# Nanobody mutations against a DUF4280 domain-containing protein

The target is a DUF4280 domain-containing protein from Actinomycetes.

Target sequence: MSGNLLTTAATVTCPHGGQATALPAQTRALAVGAPIDTQADLYTVAGCTFAVGGKPQPCVTIRWTGPSARIRAGGSPVLLQSSTGQCLSAEGVPQGPPNVTSVQQRVVGE

Starting nanobody, numbered sequentially along the chain: EVQLVESGGGLVQPGGSLRLSCAASGRITNIKAMAWYRQAPGKGRELVAGIYSGGLTVYADSVKGRFTISRDNAKNTLYLQMNSLRPEDTAVYYCAAVGNVYDSSGNRPNRKTIYWGQGTLVTVSS

Folding the sequences together gives this model.
Amino acid sequence: MSGNLLTTAATVTCPHGGQATALPAQTRALAVGAPIDTQADLYTVAGCTFAVGGKPQPCVTIRWTGPSARIRAGGSPVLLQSSTGQCLSAEGVPQGPPNVTSVQQRVVGE
Amino acid sequence: EVQLVESGGGLVQPGGSLRLSCAASGRITNIKAMAWYRQAPGKGRELVAGIYSGGLTVYADSVKGRFTISRDNAKNTLYLQMNSLRPEDTAVYYCAAVGNVYDSSGNRPNRKTIYWGQGTLVTVSS
């Protein structure tokens, strides 16, 4: 898989429009002035209103499952625009893949 | 506005233990995650451990099995129990929190921001 590297400046949402924020696992390796995100980052989702049968079940975090195969930062595989993952509820229930809606365009990986 | 104040740092011998605390105060709404970072001299700041509001945790590989992150929600306090300390654990340790912030009117927007503490020094040396 190839694609633009994710950084903390990227815009990522859950399938229900919730906004994700990365706590970067490392701050030394940068792309376009922002820390490169890795599989070890702690992603949080805010503002998801998903419900099943009237019972709220919002996305609260992201588990990335398909990071870069070749590039590491801070000892962990970097994340790409093409990386696979699952948005999870507080109970750990998969709620669908994250959406990368904006990402830097200068640094590409695989 | 959120304030994070770390404490518990100090000098300890290799193999020793320390417990760091981080008191969160101020306009604390919708904190989704808290974390400990550290920065050794000449290096970038790195994630040590994080805890999500639902209890899920993440640890850097270098500290797994030795460090334990926990949170007391009633006190808005984050802890890091550090056991089996090594010289390479020497760093300034920072508390971080991610949460939504309302404007002064209380209306909106839901902004996500990362708050940082001032740091507490941990030195592991004989």

Every structure and change in binding described here is computed, not measured.

## 1. p.Tyr52Ile

Binding to the target is examined for p.Tyr52Ile, and the predicted result is a large gain over the starting design. In CDR2, Tyr52 lies against target Val60 and Thr61 and hydrogen-bonds to the Val60 backbone. Isoleucine gives up that bond but keeps both neighbours and adds target Leu42, suggesting that a compact aliphatic group suits this largely nonpolar patch. Binder Lys112 also trades target Thr21 and Ala46 for a hydrogen bond to the target Ala10 backbone. This candidate becomes the working design.

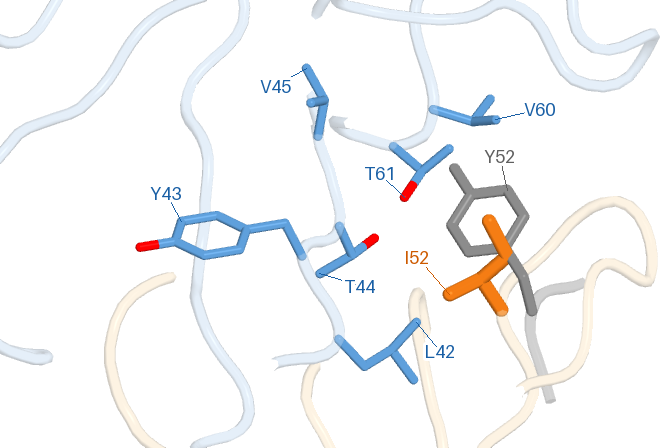
The p.Tyr52Ile site, with the old side chain gray, the new one orange, and target residues including Leu42, Val60 and Thr61 blue. Each close-up shows one of several predicted models, with close polar atoms joined by dashes; the description keeps to bonds found in a majority of the models.

## 2. p.Ala35Leu/p.Ala96Tyr

Judged against the working design, the modelled hold of p.Ala35Leu/p.Ala96Tyr on the target is much looser. In CDR1, Ala35 only grazes target Leu23, while leucine meets both Leu23 and Leu42. In CDR3, Tyr96 also reaches target Leu23, where alanine has no stable contact. However, the nanobody shifts, separating its Lys32 and Ala33 from target Thr44 and its Ile52 from target Val60. The combined bulk may prevent proper seating.

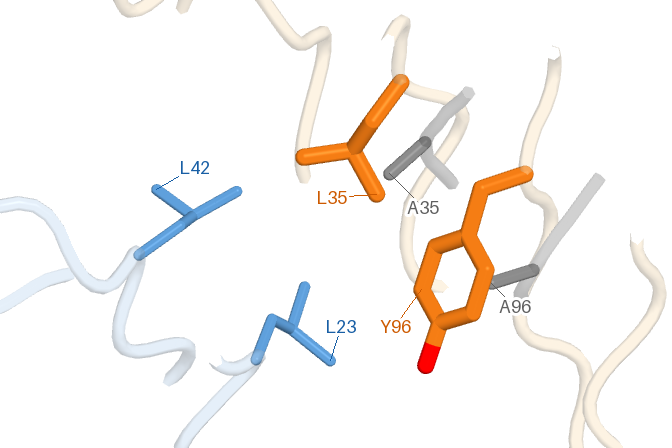
The p.Ala35Leu/p.Ala96Tyr sites with target Leu23 and Leu42.

## 3. p.Lys112Arg

According to the prediction, p.Lys112Arg binds the target about as well as the working design. Both side chains at this CDR3 position are long and positively charged, and both donate a hydrogen bond to the backbone of target Ala10. Arginine appears to add nothing, and lysine stays.

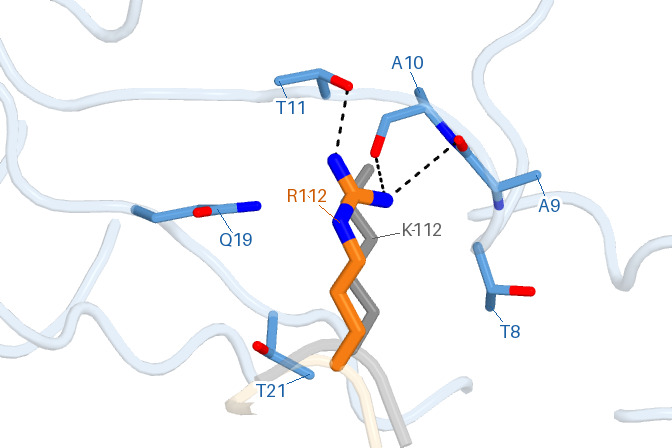
The p.Lys112Arg site near target Ala10, Gln19 and Thr21.

## 4. p.Gly50Ile/p.Arg111Asn

For p.Gly50Ile/p.Arg111Asn, the computed result is a large loss of binding relative to the working design. Beforehand, Gly50 in CDR2 lightly touches target Leu42, and the backbone of Arg111 in CDR3 hydrogen-bonds to target Thr21. The candidate cannot be placed reliably on the target, so its contacts are unknown. Isoleucine may not fit where glycine sits, but the two mutations cannot be separated.

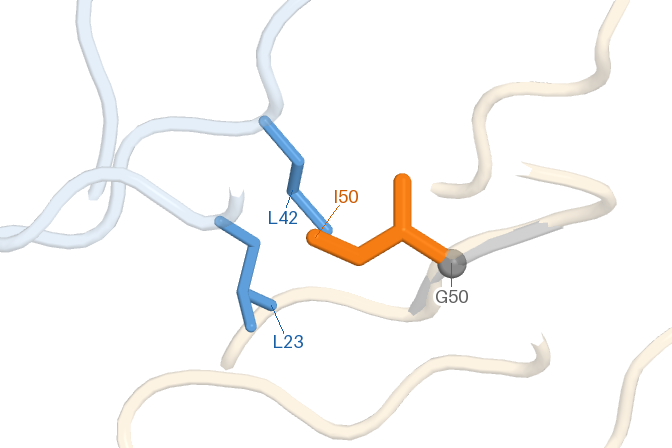
The p.Gly50Ile site, overlaid on the working design's pose, with target Leu23 and Leu42.

## 5. p.Gly50Ala/p.Ile114Met

The predicted grip of p.Gly50Ala/p.Ile114Met is far weaker than that of the working design. Binder Ala50 only brushes target Leu23 and Leu42, while CDR3 residue 114 moves from target Leu23 to Pro24. The nanobody settles differently: its Lys32 and Ala33 leave target Thr44, and its Ile52 exchanges target Val60 for Thr44. Either the added methyl group or the longer, flexible methionine could cause the displacement.

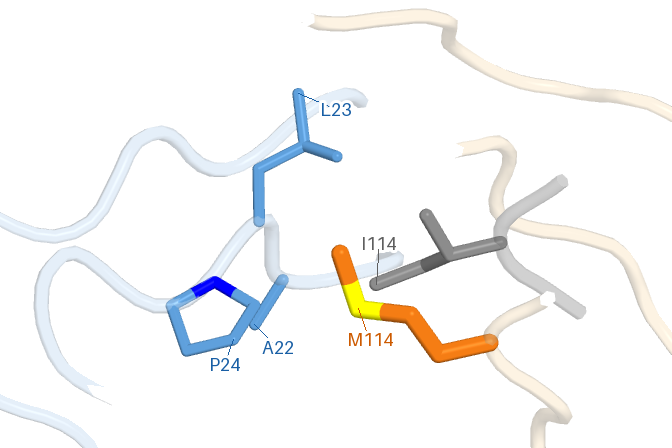
The p.Ile114Met site beside target Ala22, Leu23 and Pro24.

## 6. p.Arg108Pro

The p.Arg108Pro candidate is predicted to bind much like the working design. Neither residue at this CDR3 position makes lasting contact with the target, which may be why removing a charge and restricting the backbone matter so little. A new contact between binder Leu56 and target Thr61 brings no clear benefit, and Arg108 is retained.

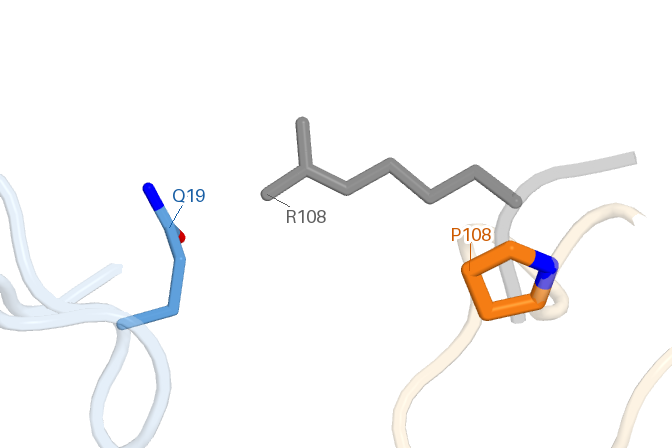
The p.Arg108Pro site with target Gln19.

## 7. p.Lys32Thr/p.Asn110Leu

Binding is computed for p.Lys32Thr/p.Asn110Leu, and the result is a gain over the working design. In CDR1, Lys32 rests against target Thr44 and Ala46. The shorter threonine concentrates on target Thr44, touching it and hydrogen-bonding to it through both backbone and side chain. CDR3 residue 110 has no persistent contact before or after, and binder Lys112 loses its bond to target Ala10. The new hydrogen bonds are a plausible cause, although this pair alone cannot assign credit. Both mutations are carried forward.

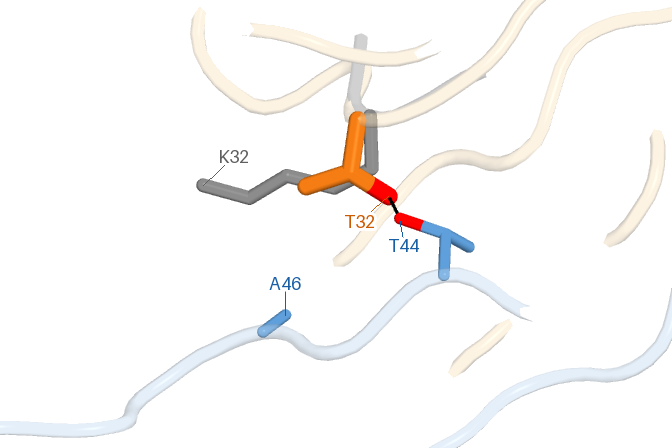
The p.Lys32Thr site with target Thr44 and Ala46.

## 8. p.Ile52Phe

Against the updated working design, p.Ile52Phe has a much looser predicted hold. Phenylalanine keeps target Leu42 and Thr61 but swaps Val60 for Thr44. Binder Thr32 loses its packing and backbone bond with target Thr44, and framework Gly42 loses its bond to target Arg28. With tyrosine also faring far worse than isoleucine, an aromatic ring seems to be the wrong shape for this CDR2 site.

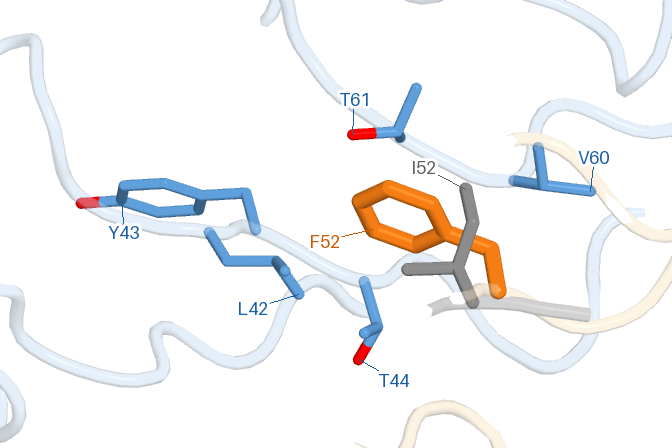
The p.Ile52Phe site among target Leu42, Thr44, Val60 and Thr61.

## 9. p.Gly50Asn/p.Ser53Ile

According to the prediction, p.Gly50Asn/p.Ser53Ile binds far worse than the working design. Of the original CDR2 residues, Gly50 skims target Leu42 and Ser53 has no regular partner. No dependable binding arrangement emerges for the candidate, so contacts cannot explain the loss. Isoleucine, alanine and asparagine at binder position 50 all accompany large losses, which suggests a lack of room, though each comes with a second mutation.

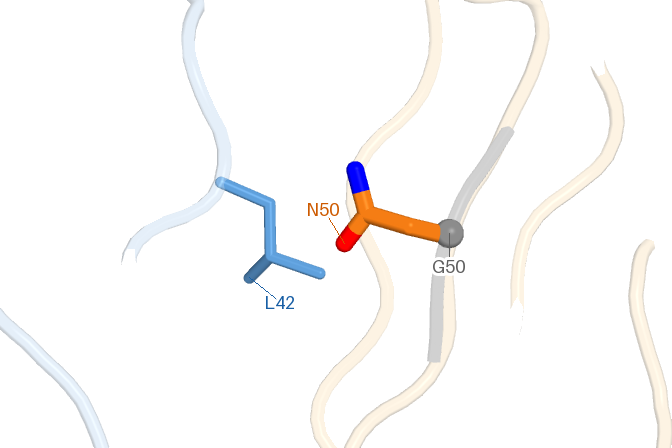
The p.Gly50Asn site next to target Leu42.

## 10. p.Thr32Lys

The reversion p.Thr32Lys is examined, and the predicted result is a loss of binding relative to the working design. Lysine makes only glancing contact with target Thr44, without threonine's hydrogen bonds or close fit. Because binder Leu110 remains, this comparison isolates position 32 and supports threonine as a source of the gain in candidate 7.

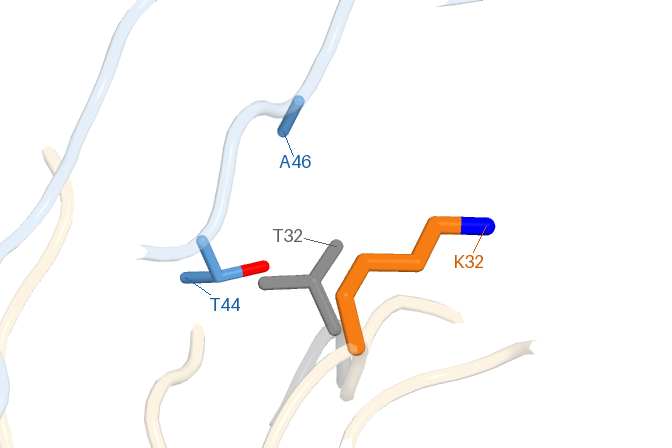
The p.Thr32Lys site with target Thr44 and Ala46.

## 11. p.Thr32Val/p.Leu56His

Compared with the working design, p.Thr32Val/p.Leu56His holds the target far less firmly in the model. Valine resembles threonine in shape but lacks its hydroxyl, and merely grazes target Thr21, Thr44 and Ala46. In CDR2, His56 touches target Thr61 as leucine does. The nanobody moves, breaking the hydrogen bonds from framework Gly42 and Arg45 to target Arg28 and Thr27. The missing hydroxyl is a likely contributor, but histidine may share responsibility.

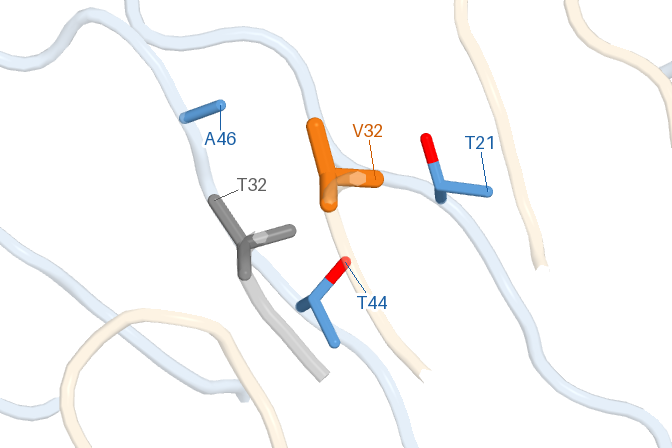
The p.Thr32Val site with target Thr21, Thr44 and Ala46.

## 12. p.Leu56Phe

The p.Leu56Phe candidate is expected to bind about as well as the working design. Binder Leu56 contacts target Thr61, and the larger ring extends to target Val60, Leu88 and Ala90 as well. The contacts do not explain why this broader nonpolar footprint brings no advantage. Leucine stays.

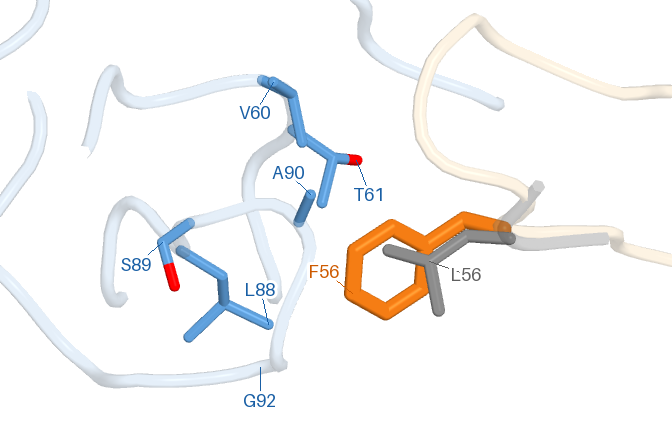
The p.Leu56Phe site near target Val60, Thr61, Leu88 and Ala90.

## 13. p.Gly54Trp

For p.Gly54Trp, computed binding is roughly at parity with the working design. Gly54 in CDR2 scarcely reaches target Ala90, whereas tryptophan lies against both Ala90 and Val60. Meanwhile, binder Ile52 loses target Thr61, so the new packing may simply offset the old. The mutation is not kept.

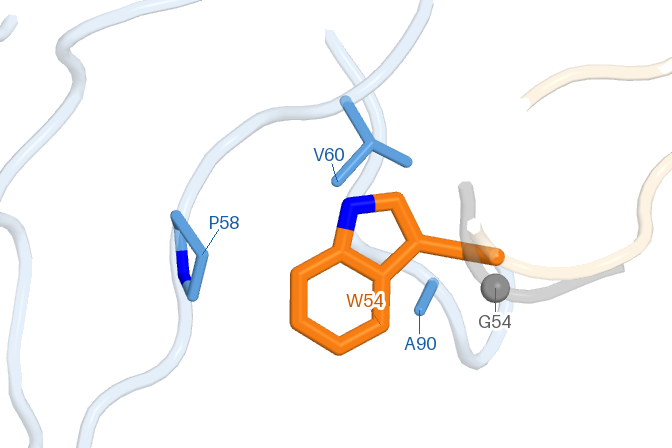
The p.Gly54Trp site with target Pro58, Val60 and Ala90.

## 14. p.Ala33Asp

Judged against the working design, the predicted hold of p.Ala33Asp is much looser. Ala33 in CDR1 sits against target Thr44. Aspartate keeps that contact and adds a hydrogen bond, but neighbouring binder Thr32 loses its packing and hydrogen bonds with the same residue. The carboxylate probably disrupts a better arrangement, and may also be costly to remove from water.

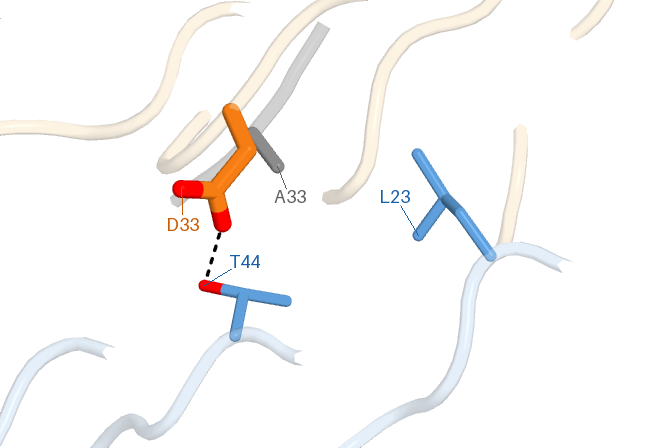
The p.Ala33Asp site with target Leu23 and Thr44.

## 15. p.Val98Ile

In the prediction, p.Val98Ile binds worse than the working design. Both side chains at this CDR3 position touch target Thr21, Leu23 and Thr44. Binder Ile114 gains contact with target Pro24, but the side-chain hydrogen bond from binder Thr32 to target Thr44 disappears. One extra carbon seems enough to disturb that nearby polar pairing.

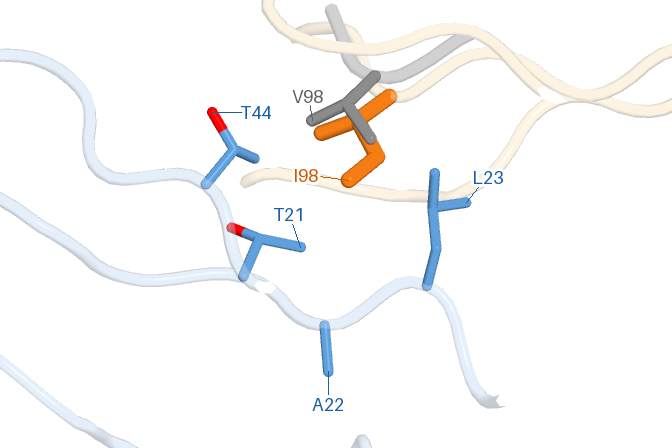
The p.Val98Ile site among target Thr21, Leu23 and Thr44.

## 16. p.Lys112Tyr

Binding is modelled for p.Lys112Tyr, and the result is approximate parity with the working design. At this stage, binder Lys112 leans on target Thr21; tyrosine leans on target Ala46 instead. This looks like an even exchange of contacts, and tyrosine is not adopted.

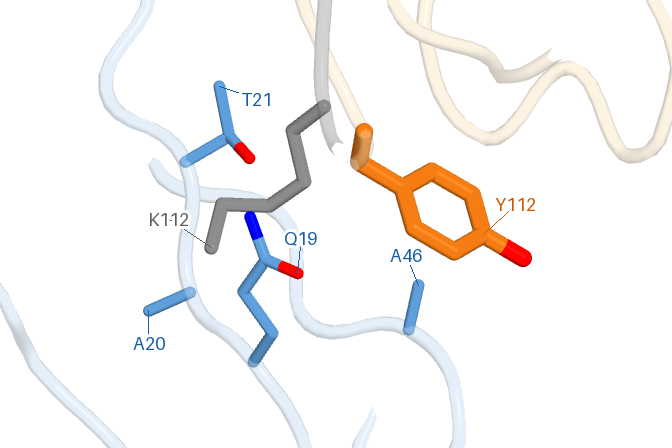
The p.Lys112Tyr site near target Gln19, Thr21 and Ala46.

## 17. p.Lys112Gln

Relative to the working design, p.Lys112Gln has a firmer predicted hold. Glutamine only brushes target Gln19 and Thr21, where lysine sits closely against Thr21, so contacts do not account for the gain. Charge removal alone seems insufficient too, since neutral tyrosine brings no improvement. A smaller, uncharged polar side chain may be easier to accommodate. The mutation joins the working design.

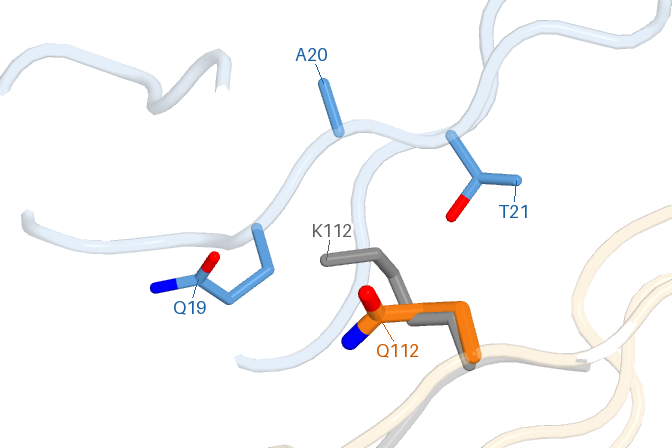
The p.Lys112Gln site with target Gln19, Ala20 and Thr21.

## 18. p.Ser53Val/p.Val58Ser

According to the prediction, p.Ser53Val/p.Val58Ser binds much the same as the working design. In CDR2, Val53 turns serine's faint contact with target Val60 into closer packing, while Ser58 maintains valine's contact with target Leu42. The mutations may each be neutral or may cancel, and neither is carried forward.

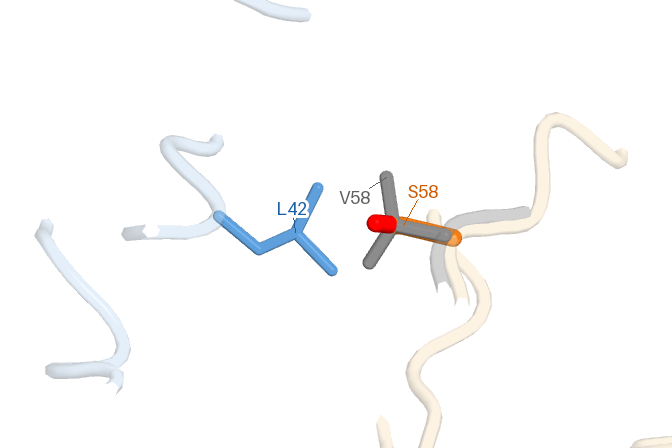
The p.Val58Ser site beside target Leu42.

## The final design and what the target favors

The best design is candidate 17, p.Lys32Thr/p.Tyr52Ile/p.Asn110Leu/p.Lys112Gln relative to the start. It is predicted to bind far better than the starting nanobody, with a confidently modelled interface.

Final sequence: EVQLVESGGGLVQPGGSLRLSCAASGRITNITAMAWYRQAPGKGRELVAGIISGGLTVYADSVKGRFTISRDNAKNTLYLQMNSLRPEDTAVYYCAAVGNVYDSSGNRPLRQTIYWGQGTLVTVSS

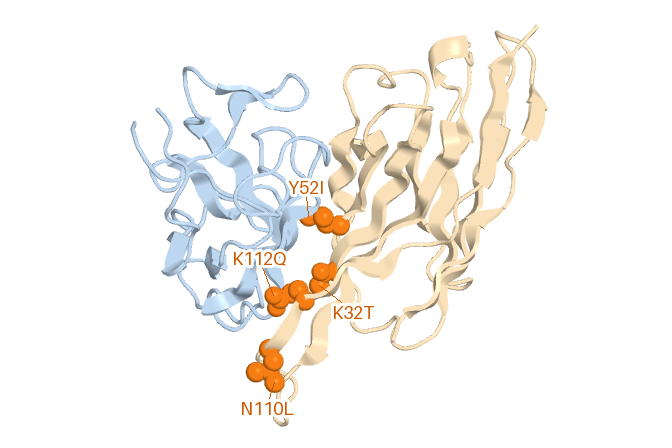
The whole final complex, with the target pale blue, the binder pale orange, and side chains that differ from the start as orange spheres.

The predictions favor threonine at binder position 32, hydrogen-bonded to target Thr44 and flanked by binder Ala33 and Val98. At binder position 52 they favor a branched aliphatic side chain spanning target Leu42, Val60 and Thr61. Glutamine is the best residue tried at binder position 112, for uncertain reasons, while Leu110 has no demonstrated benefit of its own.

Nonpolar contacts surround these sites: binder Val98 and Ile114 cover target Leu23, binder Leu56 and Val58 meet target Thr61 and Leu42 respectively, and binder Pro109 lies against target Gln19, Ala46 and Gly47. Framework Tyr37, Gly42, Arg45 and Leu47 hydrogen-bond to the target loop from Pro24 to Arg28, mostly through backbone atoms.

On the binder, the predictions argue against aromatic rings at 52, lysine at 32, aspartate at 33 and extra bulk at 98. Evidence from paired mutations also cautions against replacing Gly50 or enlarging Ala35 and Ala96 together. Larger rings at 54 or 56 are tolerated without reward. Overall, predicted binding appears to depend more on preserving the close fit around target Thr44 than on adding contacts.